# A nanobody against profilin, mutant by mutant

Our target is profilin, an actin-binding protein, from Rhynchospora pubera: MSWENYVQWSLIDPGLTSAAIVGHDGNLFAASQSFSYDKEEIQAILPGLEDPDTLMGKSISLGGTQYSIIKSDRAMVIGAAGSKGVCITKTTQAFIIGICDKPVGVGKCSAIVEKLANHLIEMGL

We start from this nanobody: QLQLVESGGGLVQAGGSMRLSCAASRNIGYFLMGWHRQAPGKQRELVAKILLDSTKYADSVKGRFTISRDNTKNTVYLQMNSLKVEDTAVYYCAAFDPRRSREYWGQGTQVTVSS

The predicted pose of the binder on its target:
């Protein structure tokens, strides 16, 4: 049993297309098979994830897809690329990254990501 | 260190019910908990897992077995109903501690289902 079970059960099974949990240093804790982890992409977005106000009006790239930021604060970073959305939040030790596509929108994506984040934060993770 | 102790195994007739318990030595509320089993001559297989408020079951036990937890007692249960001879195995409790990225296993309890 591993961190991959957290991704599958708490992120993918509820409806996300792909997902990952990465450390604050960008190292991968786990990702769904569908998530294209790229170390350079993750490292490039970390400063913005640590200071989300700086992302407003900008884009982030994940899995080769460029997402335009539509909401960015300490609670949640939300981006869009056509029918796809990305929701990212910070926990005590990690970032949770959820990617959705229709019929799942960013509203449901953010709720799914937030539910896991709240549980991890309660555990000091 | 986390210690896991299984109990509740034994002999049961086919069609019967049995509840296994896994007592943890400390708080397991945030752990990924699971039951695995190993039948004679077979590889160990997942039976059921529980994470937060979500549960998952192997197809062979779905609808018959229920995993649950009581965090006030640091205990995970496996309720086994409609038992079949093919459910005969050693059942193991397992835990994953996400804080330490460590997996822990109990010693196992024998379940024998007779026809």
């Amino acid at each position: 049993m591993s961190w991959e079970n957290y991704v599958q059960w708490s992120l993918i099974d509820p409806g996300l297309t792909s997902a990952a949990i990465v450390g604050h240093d960008g190292n991968l804790f786990a990702a769904s098979q569908s998530f294209s982890y790229d170390k350079e992409e993750i490292q490039a977005i970390l400063p913005g994830l640590e200071d989300p106000d700086t992302l407003m009006g900008k884009s982030i790239s994940l899995g080769g897809t460029q997402y335009s930021i539509i909401k960015s604060d300490r609670a949640m970073v939300i981006g869009a690329a056509g029918s796809k959305g990305v929701c990212i939040t910070k926990t005590t030790q990690a970032f949770i990254i959820g990617i959705c596509d229709k019929p799942v929108g960013v509203g449901k994506c953010s709720a799914i990501v937030e539910k896991l984040a709240n549980h991890l934060i309660e555990m000091g993770l | 260190q986390l210690q896991l102790v299984e109990s509740g195994g034994g002999l049961v007739q086919a069609g019967g019910s049995m509840r296994l318990s896994c007592a943890a030595s400390r708080n397991i509320g945030y752990f990924l908990m699971g039951w695995h089993r190993q039948a004679p001559g077979k590889q160990r297989e997942l039976v059921a897992k529980i994470l937060l408020d979500s549960t998952k079951y192997a197809d062979s036990v779905k609808g018959r077995f229920t995993i649950s937890r009581d965090n006030t007692k640091n205990t995970v249960y496996l309720q086994m109903n409609s038992l079949k001879v093919e459910d005969t195995a050693v059942y193991y409790c397992a835990a994953f501690d996400p804080r330490r990225s460590r997996e822990y296993w109990g010693q196992g309890t024998q379940v024998t289902v007779s026809s």

The site to watch on profilin is mostly helical. One part runs from Met1 to Asp13 and includes the aromatic rings of Trp3, Tyr6 and Trp9. The other, near the C-terminus, includes Leu116, His119, Met123 and Leu125. I number each chain sequentially, without an antibody scheme.

Every structure and verdict here comes from prediction, with nothing measured. We compare each mutant with the best design so far, which I call the working design.

## L51D

We begin by replacing Leu51 in the binder's CDR2 with aspartate. The starting nanobody has no reliable pose, so I can't tell you what the leucine touches. Once L51D is introduced, the nanobody is predicted to bind neither more tightly nor more weakly. Asp51 hydrogen-bonds to profilin's Tyr6 and His119 and rests against the histidine, but those bonds may only repay the cost of stripping water from a charge. We keep the starting design.

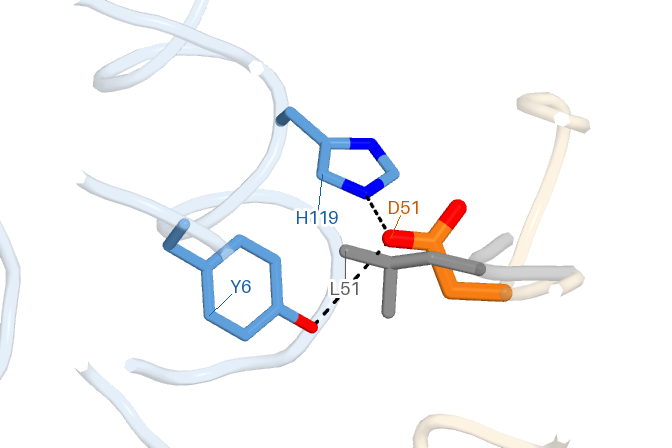
L51D, with the old binder laid onto the new pose, shows the old side chain in gray, the new in orange, and profilin's Tyr6 and His119 in blue. Only one of the repeated predictions is pictured each time, with dashes for its possible hydrogen bonds; the description keeps to bonds found in a majority of the models.

## F31P/S101D

Next, Phe31 in CDR1 becomes proline and Ser101 in CDR3 becomes aspartate, again with no trustworthy earlier contacts. For F31P/S101D, predicted binding is much higher. Pro31 sits against profilin's Tyr6 and Met123, while Asp101 just grazes its Trp3. Proline may stiffen the loop in a useful shape, though this pair doesn't let us divide the credit. Both mutations enter the working design.

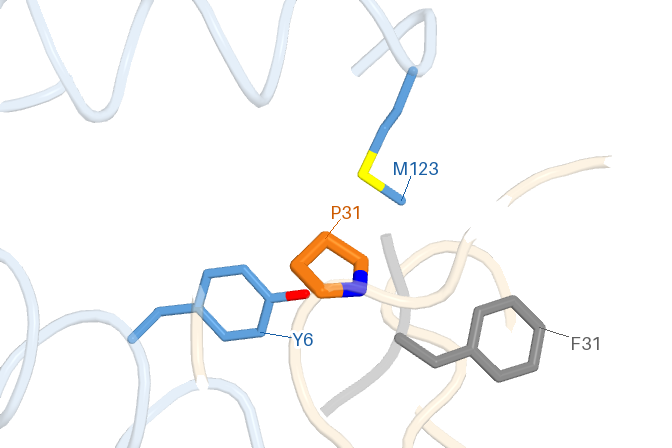
F31P beside profilin's Tyr6 and Met123.

## L52R/K56M

Now we change two CDR2 residues. Leu52 touches profilin's His119, and Lys56 lies against its Trp9 and forms a salt bridge with its Asp13. Introduced into the working design, L52R/K56M produces a large loss in predicted binding, and the nanobody can no longer be placed with confidence. Adding a charge at a nonpolar contact could be responsible, as could removing the salt bridge.

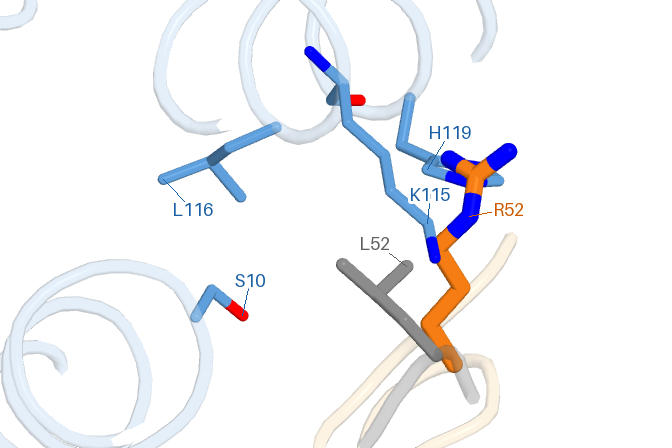
L52R, laid onto the earlier design's pose, near profilin's Ser10, Lys115, Leu116 and His119.

## R99L

In CDR3, Arg99 leans on the target's Leu125, and we make it leucine. If I had to sum up the prediction for R99L in a word, it'd be worse. Leu99 keeps that contact and also reaches profilin's Gln93, so the contacts don't explain the loss. Perhaps a positive, hydrogen-bonding side chain better suits the end of the target's chain.

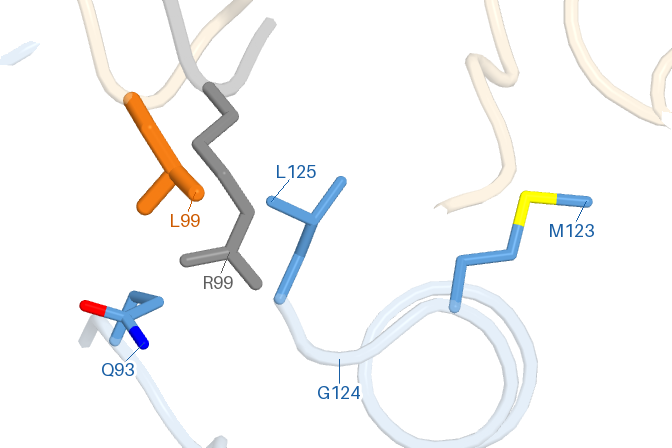
R99L with profilin's Gln93, Met123, Gly124 and Leu125.

## K56L

Here leucine replaces the binder's Lys56, the partner of profilin's Trp9 and Asp13. Once K56L is introduced, the nanobody becomes a weaker binder in the model. Leu56 still meets the tryptophan, but the salt bridge is gone, and the binder's Pro31 leaves target Tyr6. Lysine probably does two jobs, offering carbons to the ring and a charge to the acid, and leucine can do only the first.

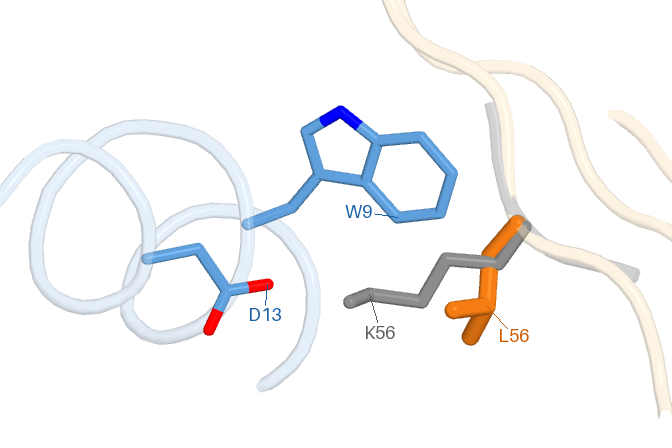
K56L beside the target's Trp9 and Asp13.

## P31L/R99I

This mutant changes both Pro31, which touches profilin's Tyr6 and Met123, and Arg99, which touches its Leu125. For P31L/R99I, computed binding is far lower. No dependable pose emerges, so we have no new contacts to read. Losing the proline's rigidity, the arginine's charge or both could be the cause.

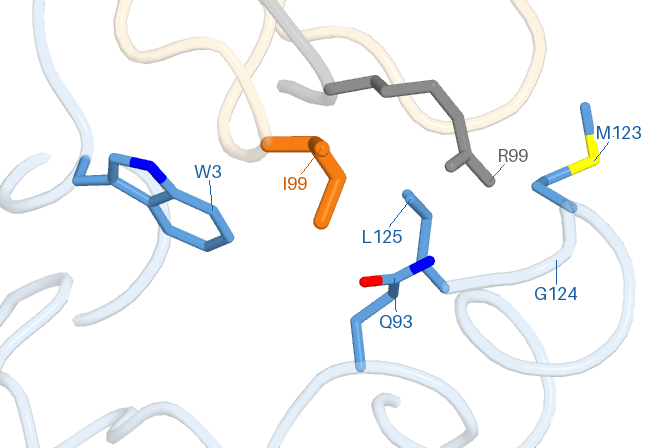
R99I among profilin's Trp3, Gln93, Met123 and Leu125.

## L52F

Back in CDR2, we exchange Leu52, which rests on the target's His119, for phenylalanine. Introduced into the working design, L52F produces a large gain in predicted binding. The ring spans profilin's Tyr6, Leu116 and His119, and I infer that its broad, nonpolar face fills space between the helices that leucine leaves open. Elsewhere, the binder's Asp101 settles against target Trp3, while its Pro31 and Arg99 lose their packing with target Tyr6 and Leu125, respectively. We carry L52F forward.

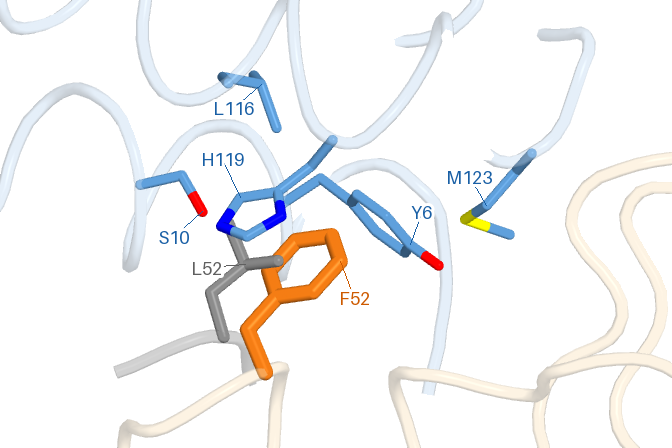
L52F with profilin's Tyr6, Leu116, His119 and Met123.

## P31S

The binder's Pro31 now rests on profilin's Met123, and we try serine there. In a word, the prediction for P31S is worse. Ser31 only brushes the target's Tyr6 and Met123. The binder's Leu32 loses target Tyr6 and its Asp101 loses target Trp3, although its Phe52 and Arg99 pick up contacts. A small, flexible, polar residue probably supports CDR1 less well than proline's ring.

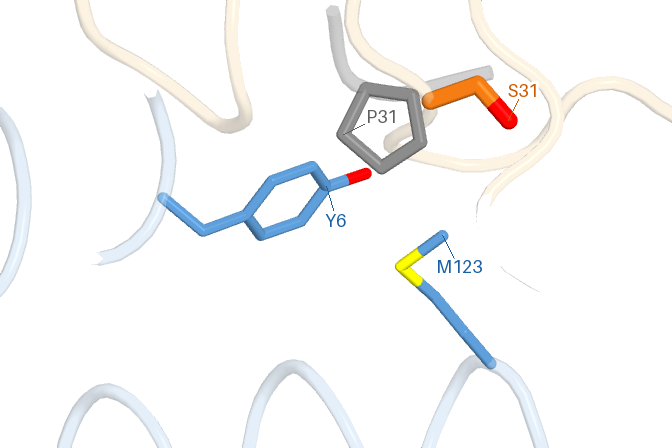
P31S near the target's Tyr6 and Met123.

## L32I

Next door, Leu32 contacts profilin's Met1, Asn5 and Tyr6, and we swap it for its isomer. Once L32I is introduced, the nanobody is predicted to become a far weaker binder. Ile32 touches the same residues, so its own contacts don't explain this. However, the binder's Asp101 and Glu103 lose their packing with target Trp3 and Met1. Branching closer to the backbone may disturb the fit as far away as CDR3.

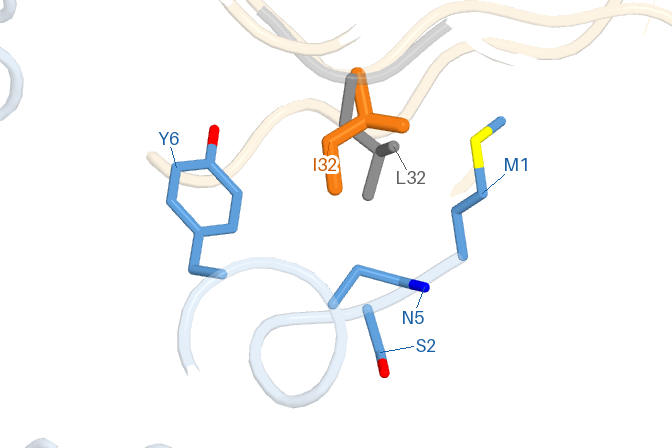
L32I against profilin's Met1, Ser2, Asn5 and Tyr6.

## P31F/R99L

Both binder residues in this pair meet profilin's Met123, Pro31 by packing and Arg99 through a hydrogen bond to its backbone. For P31F/R99L, modelled binding is much lower. Phe31 hardly reaches target Tyr6, and Leu99 touches target Leu125 but cannot make that hydrogen bond. The backbones of the binder's Tyr30 and Leu32 now bond to the same tyrosine, suggesting a rearranged CDR1. Either mutation could contribute.

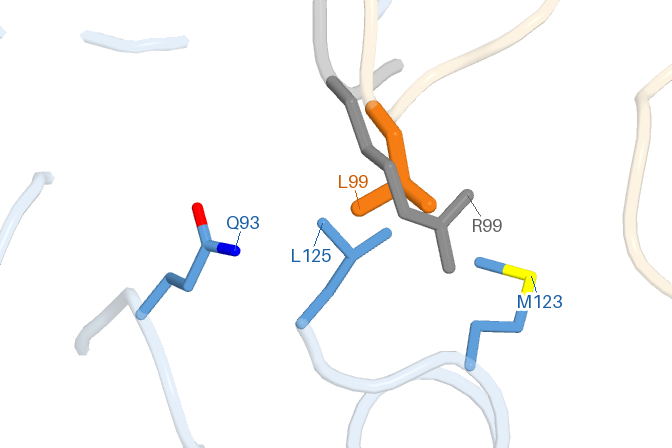
R99L, from this pair, beside profilin's Gln93, Met123 and Leu125.

## P31F

What about changing only Pro31, the neighbour of target Met123, to phenylalanine? Introduced into the working design, P31F produces a large predicted loss, so it needs no help from R99L. Phe31 again skims profilin's Tyr6. The binder's Tyr30 bonds to that tyrosine through its backbone and meets target Met123 and Leu125, while its Asp101 leaves target Trp3. The loop seems to settle differently, and the added contacts don't compensate.

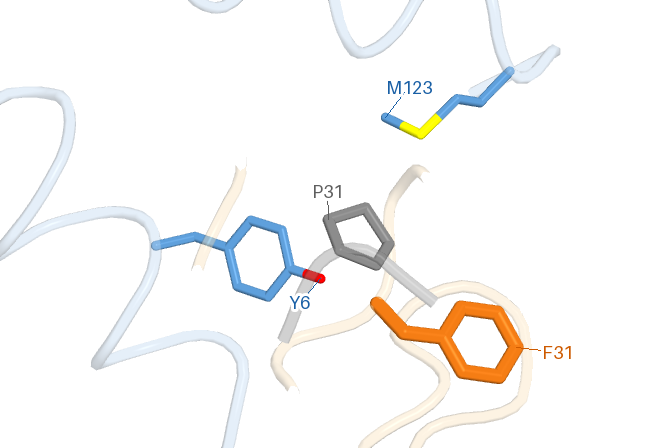
P31F with the target's Tyr6 and Met123.

## F52Y

Now we add a hydroxyl to the binder's Phe52, which lies among profilin's Tyr6, Leu116 and His119. My one word for F52Y, as computed, is worse. Tyr52 loses the leucine while keeping the other two partners. In CDR3, Pro98 gains target Met123 and Asp101 loses target Trp3. The polar hydroxyl probably keeps the ring from seating in this nonpolar spot.

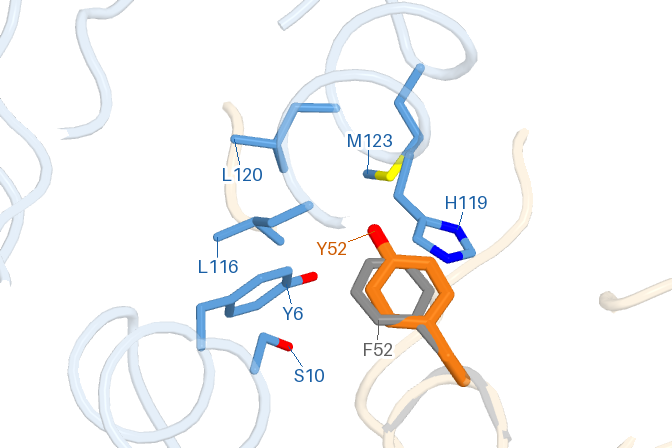
F52Y among profilin's Tyr6, Leu116, His119 and Leu120.

## F96D

Phe96 in CDR3 covers the target's Met1, Ser2, Trp3 and Tyr6, and we replace it with aspartate. With F96D in place, we expect a much weaker binder. Asp96 retains only the serine, and the binder's Leu32 and Lys49 both lose target Met1. New contacts, including a salt bridge from binder Asp53 to target Lys115, don't rescue it. A short, charged side chain is presumably a poor cover for this largely hydrophobic patch.

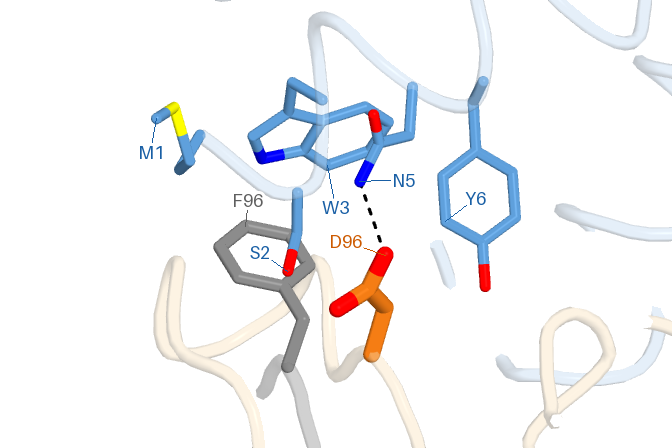
F96D facing profilin's Met1, Ser2, Trp3, Asn5 and Tyr6.

## P31V

Valine is nonpolar and close to proline in size, and here it replaces the binder's Pro31 beside target Met123. For P31V, predicted binding is far lower. Val31 scarcely touches profilin's Tyr6, the binder's Tyr30 gains the same contacts as with P31F, and CDR3 loses some packing against target Met1 and Trp3. That suggests proline's backbone constraint matters more than its size.

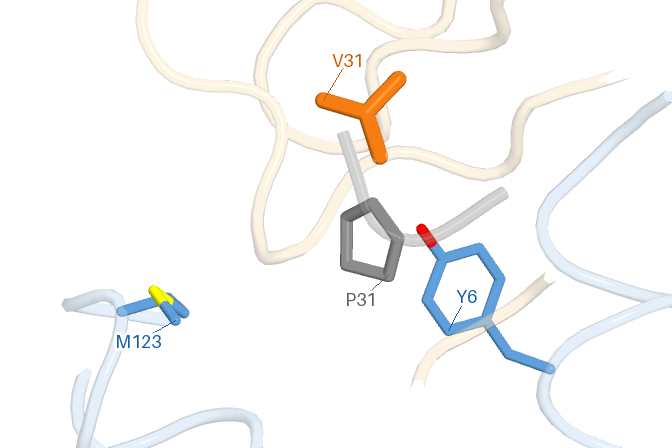
P31V next to profilin's Tyr6 and Met123.

## S54M

Ser54 in CDR2 touches the target's Trp9, and we lengthen it to methionine. Introduced into the working design, S54M produces a gain in modelled binding. Met54 keeps the tryptophan and extends to profilin's Ser10, although the binder's Asp101 loses target Trp3. The long, flexible side chain likely buries more surface along this helix. S54M joins the working design.

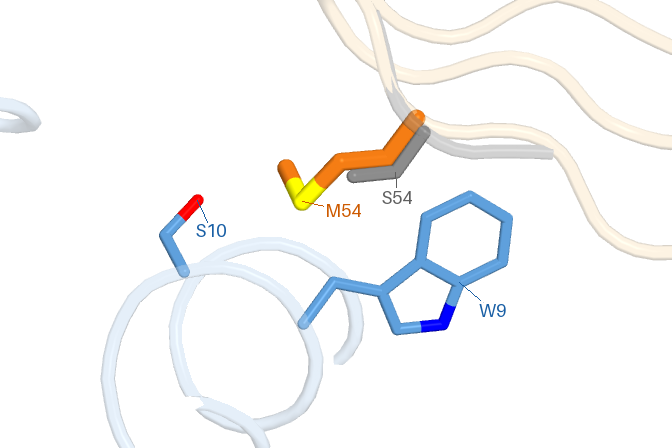
S54M alongside the target's Trp9 and Ser10.

## P31M/F52L

Here methionine replaces Pro31, which touches profilin's Met123, and leucine returns in place of Phe52, which touches its Tyr6, Leu116 and His119. If I had to sum up the prediction for P31M/F52L, it'd be much worse. The pose becomes too uncertain to read. Undoing L52F and removing the proline probably both hurt, but we can't separate them here.

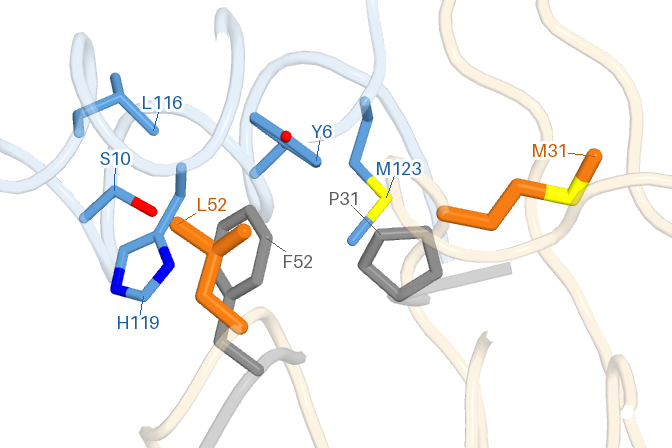
P31M/F52L with profilin's Tyr6, Ser10, Leu116, His119 and Met123.

## F31P/L52F/S54M/S101D

The best design overall carries F31P/L52F/S54M/S101D. It has a confidently modelled interface and is predicted to bind far better than the starting nanobody.

Its sequence is: QLQLVESGGGLVQAGGSMRLSCAASRNIGYPLMGWHRQAPGKQRELVAKILFDMTKYADSVKGRFTISRDNTKNTVYLQMNSLKVEDTAVYYCAAFDPRRDREYWGQGTQVTVSS

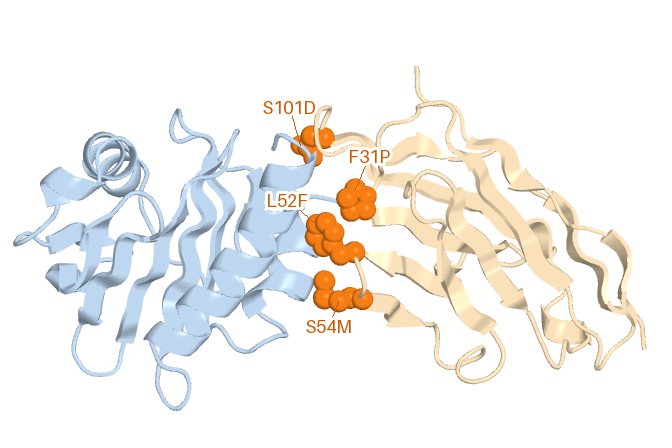
The whole final complex, with profilin pale blue, the nanobody pale orange and the side chains of F31P/L52F/S54M/S101D as orange spheres.

So what does this profilin want from a binder? The predictions favor well-fitted nonpolar side chains over its aromatic residues. In the binder, that means phenylalanine at 96 covering the target's N-terminus, phenylalanine at 52 bridging target Tyr6, Leu116 and His119, and methionine at 54 along target Trp9. In CDR1 they favor proline at 31 and leucine at 32, where even similar-sized substitutes fare badly.

They also favor two positive residues on the binder: Lys56 for the target's Asp13, and Arg99 for the backbone of its Met123. The case for the binder's Asp101 remains open, since it is never tested alone, and position 51 tolerates aspartate at least in the starting design.

By these predictions, the things to avoid in the binder are replacing Pro31, branching near the backbone at 32, adding polarity at 52 or 96, and trading the charges at 56 and 99 for plain hydrocarbon.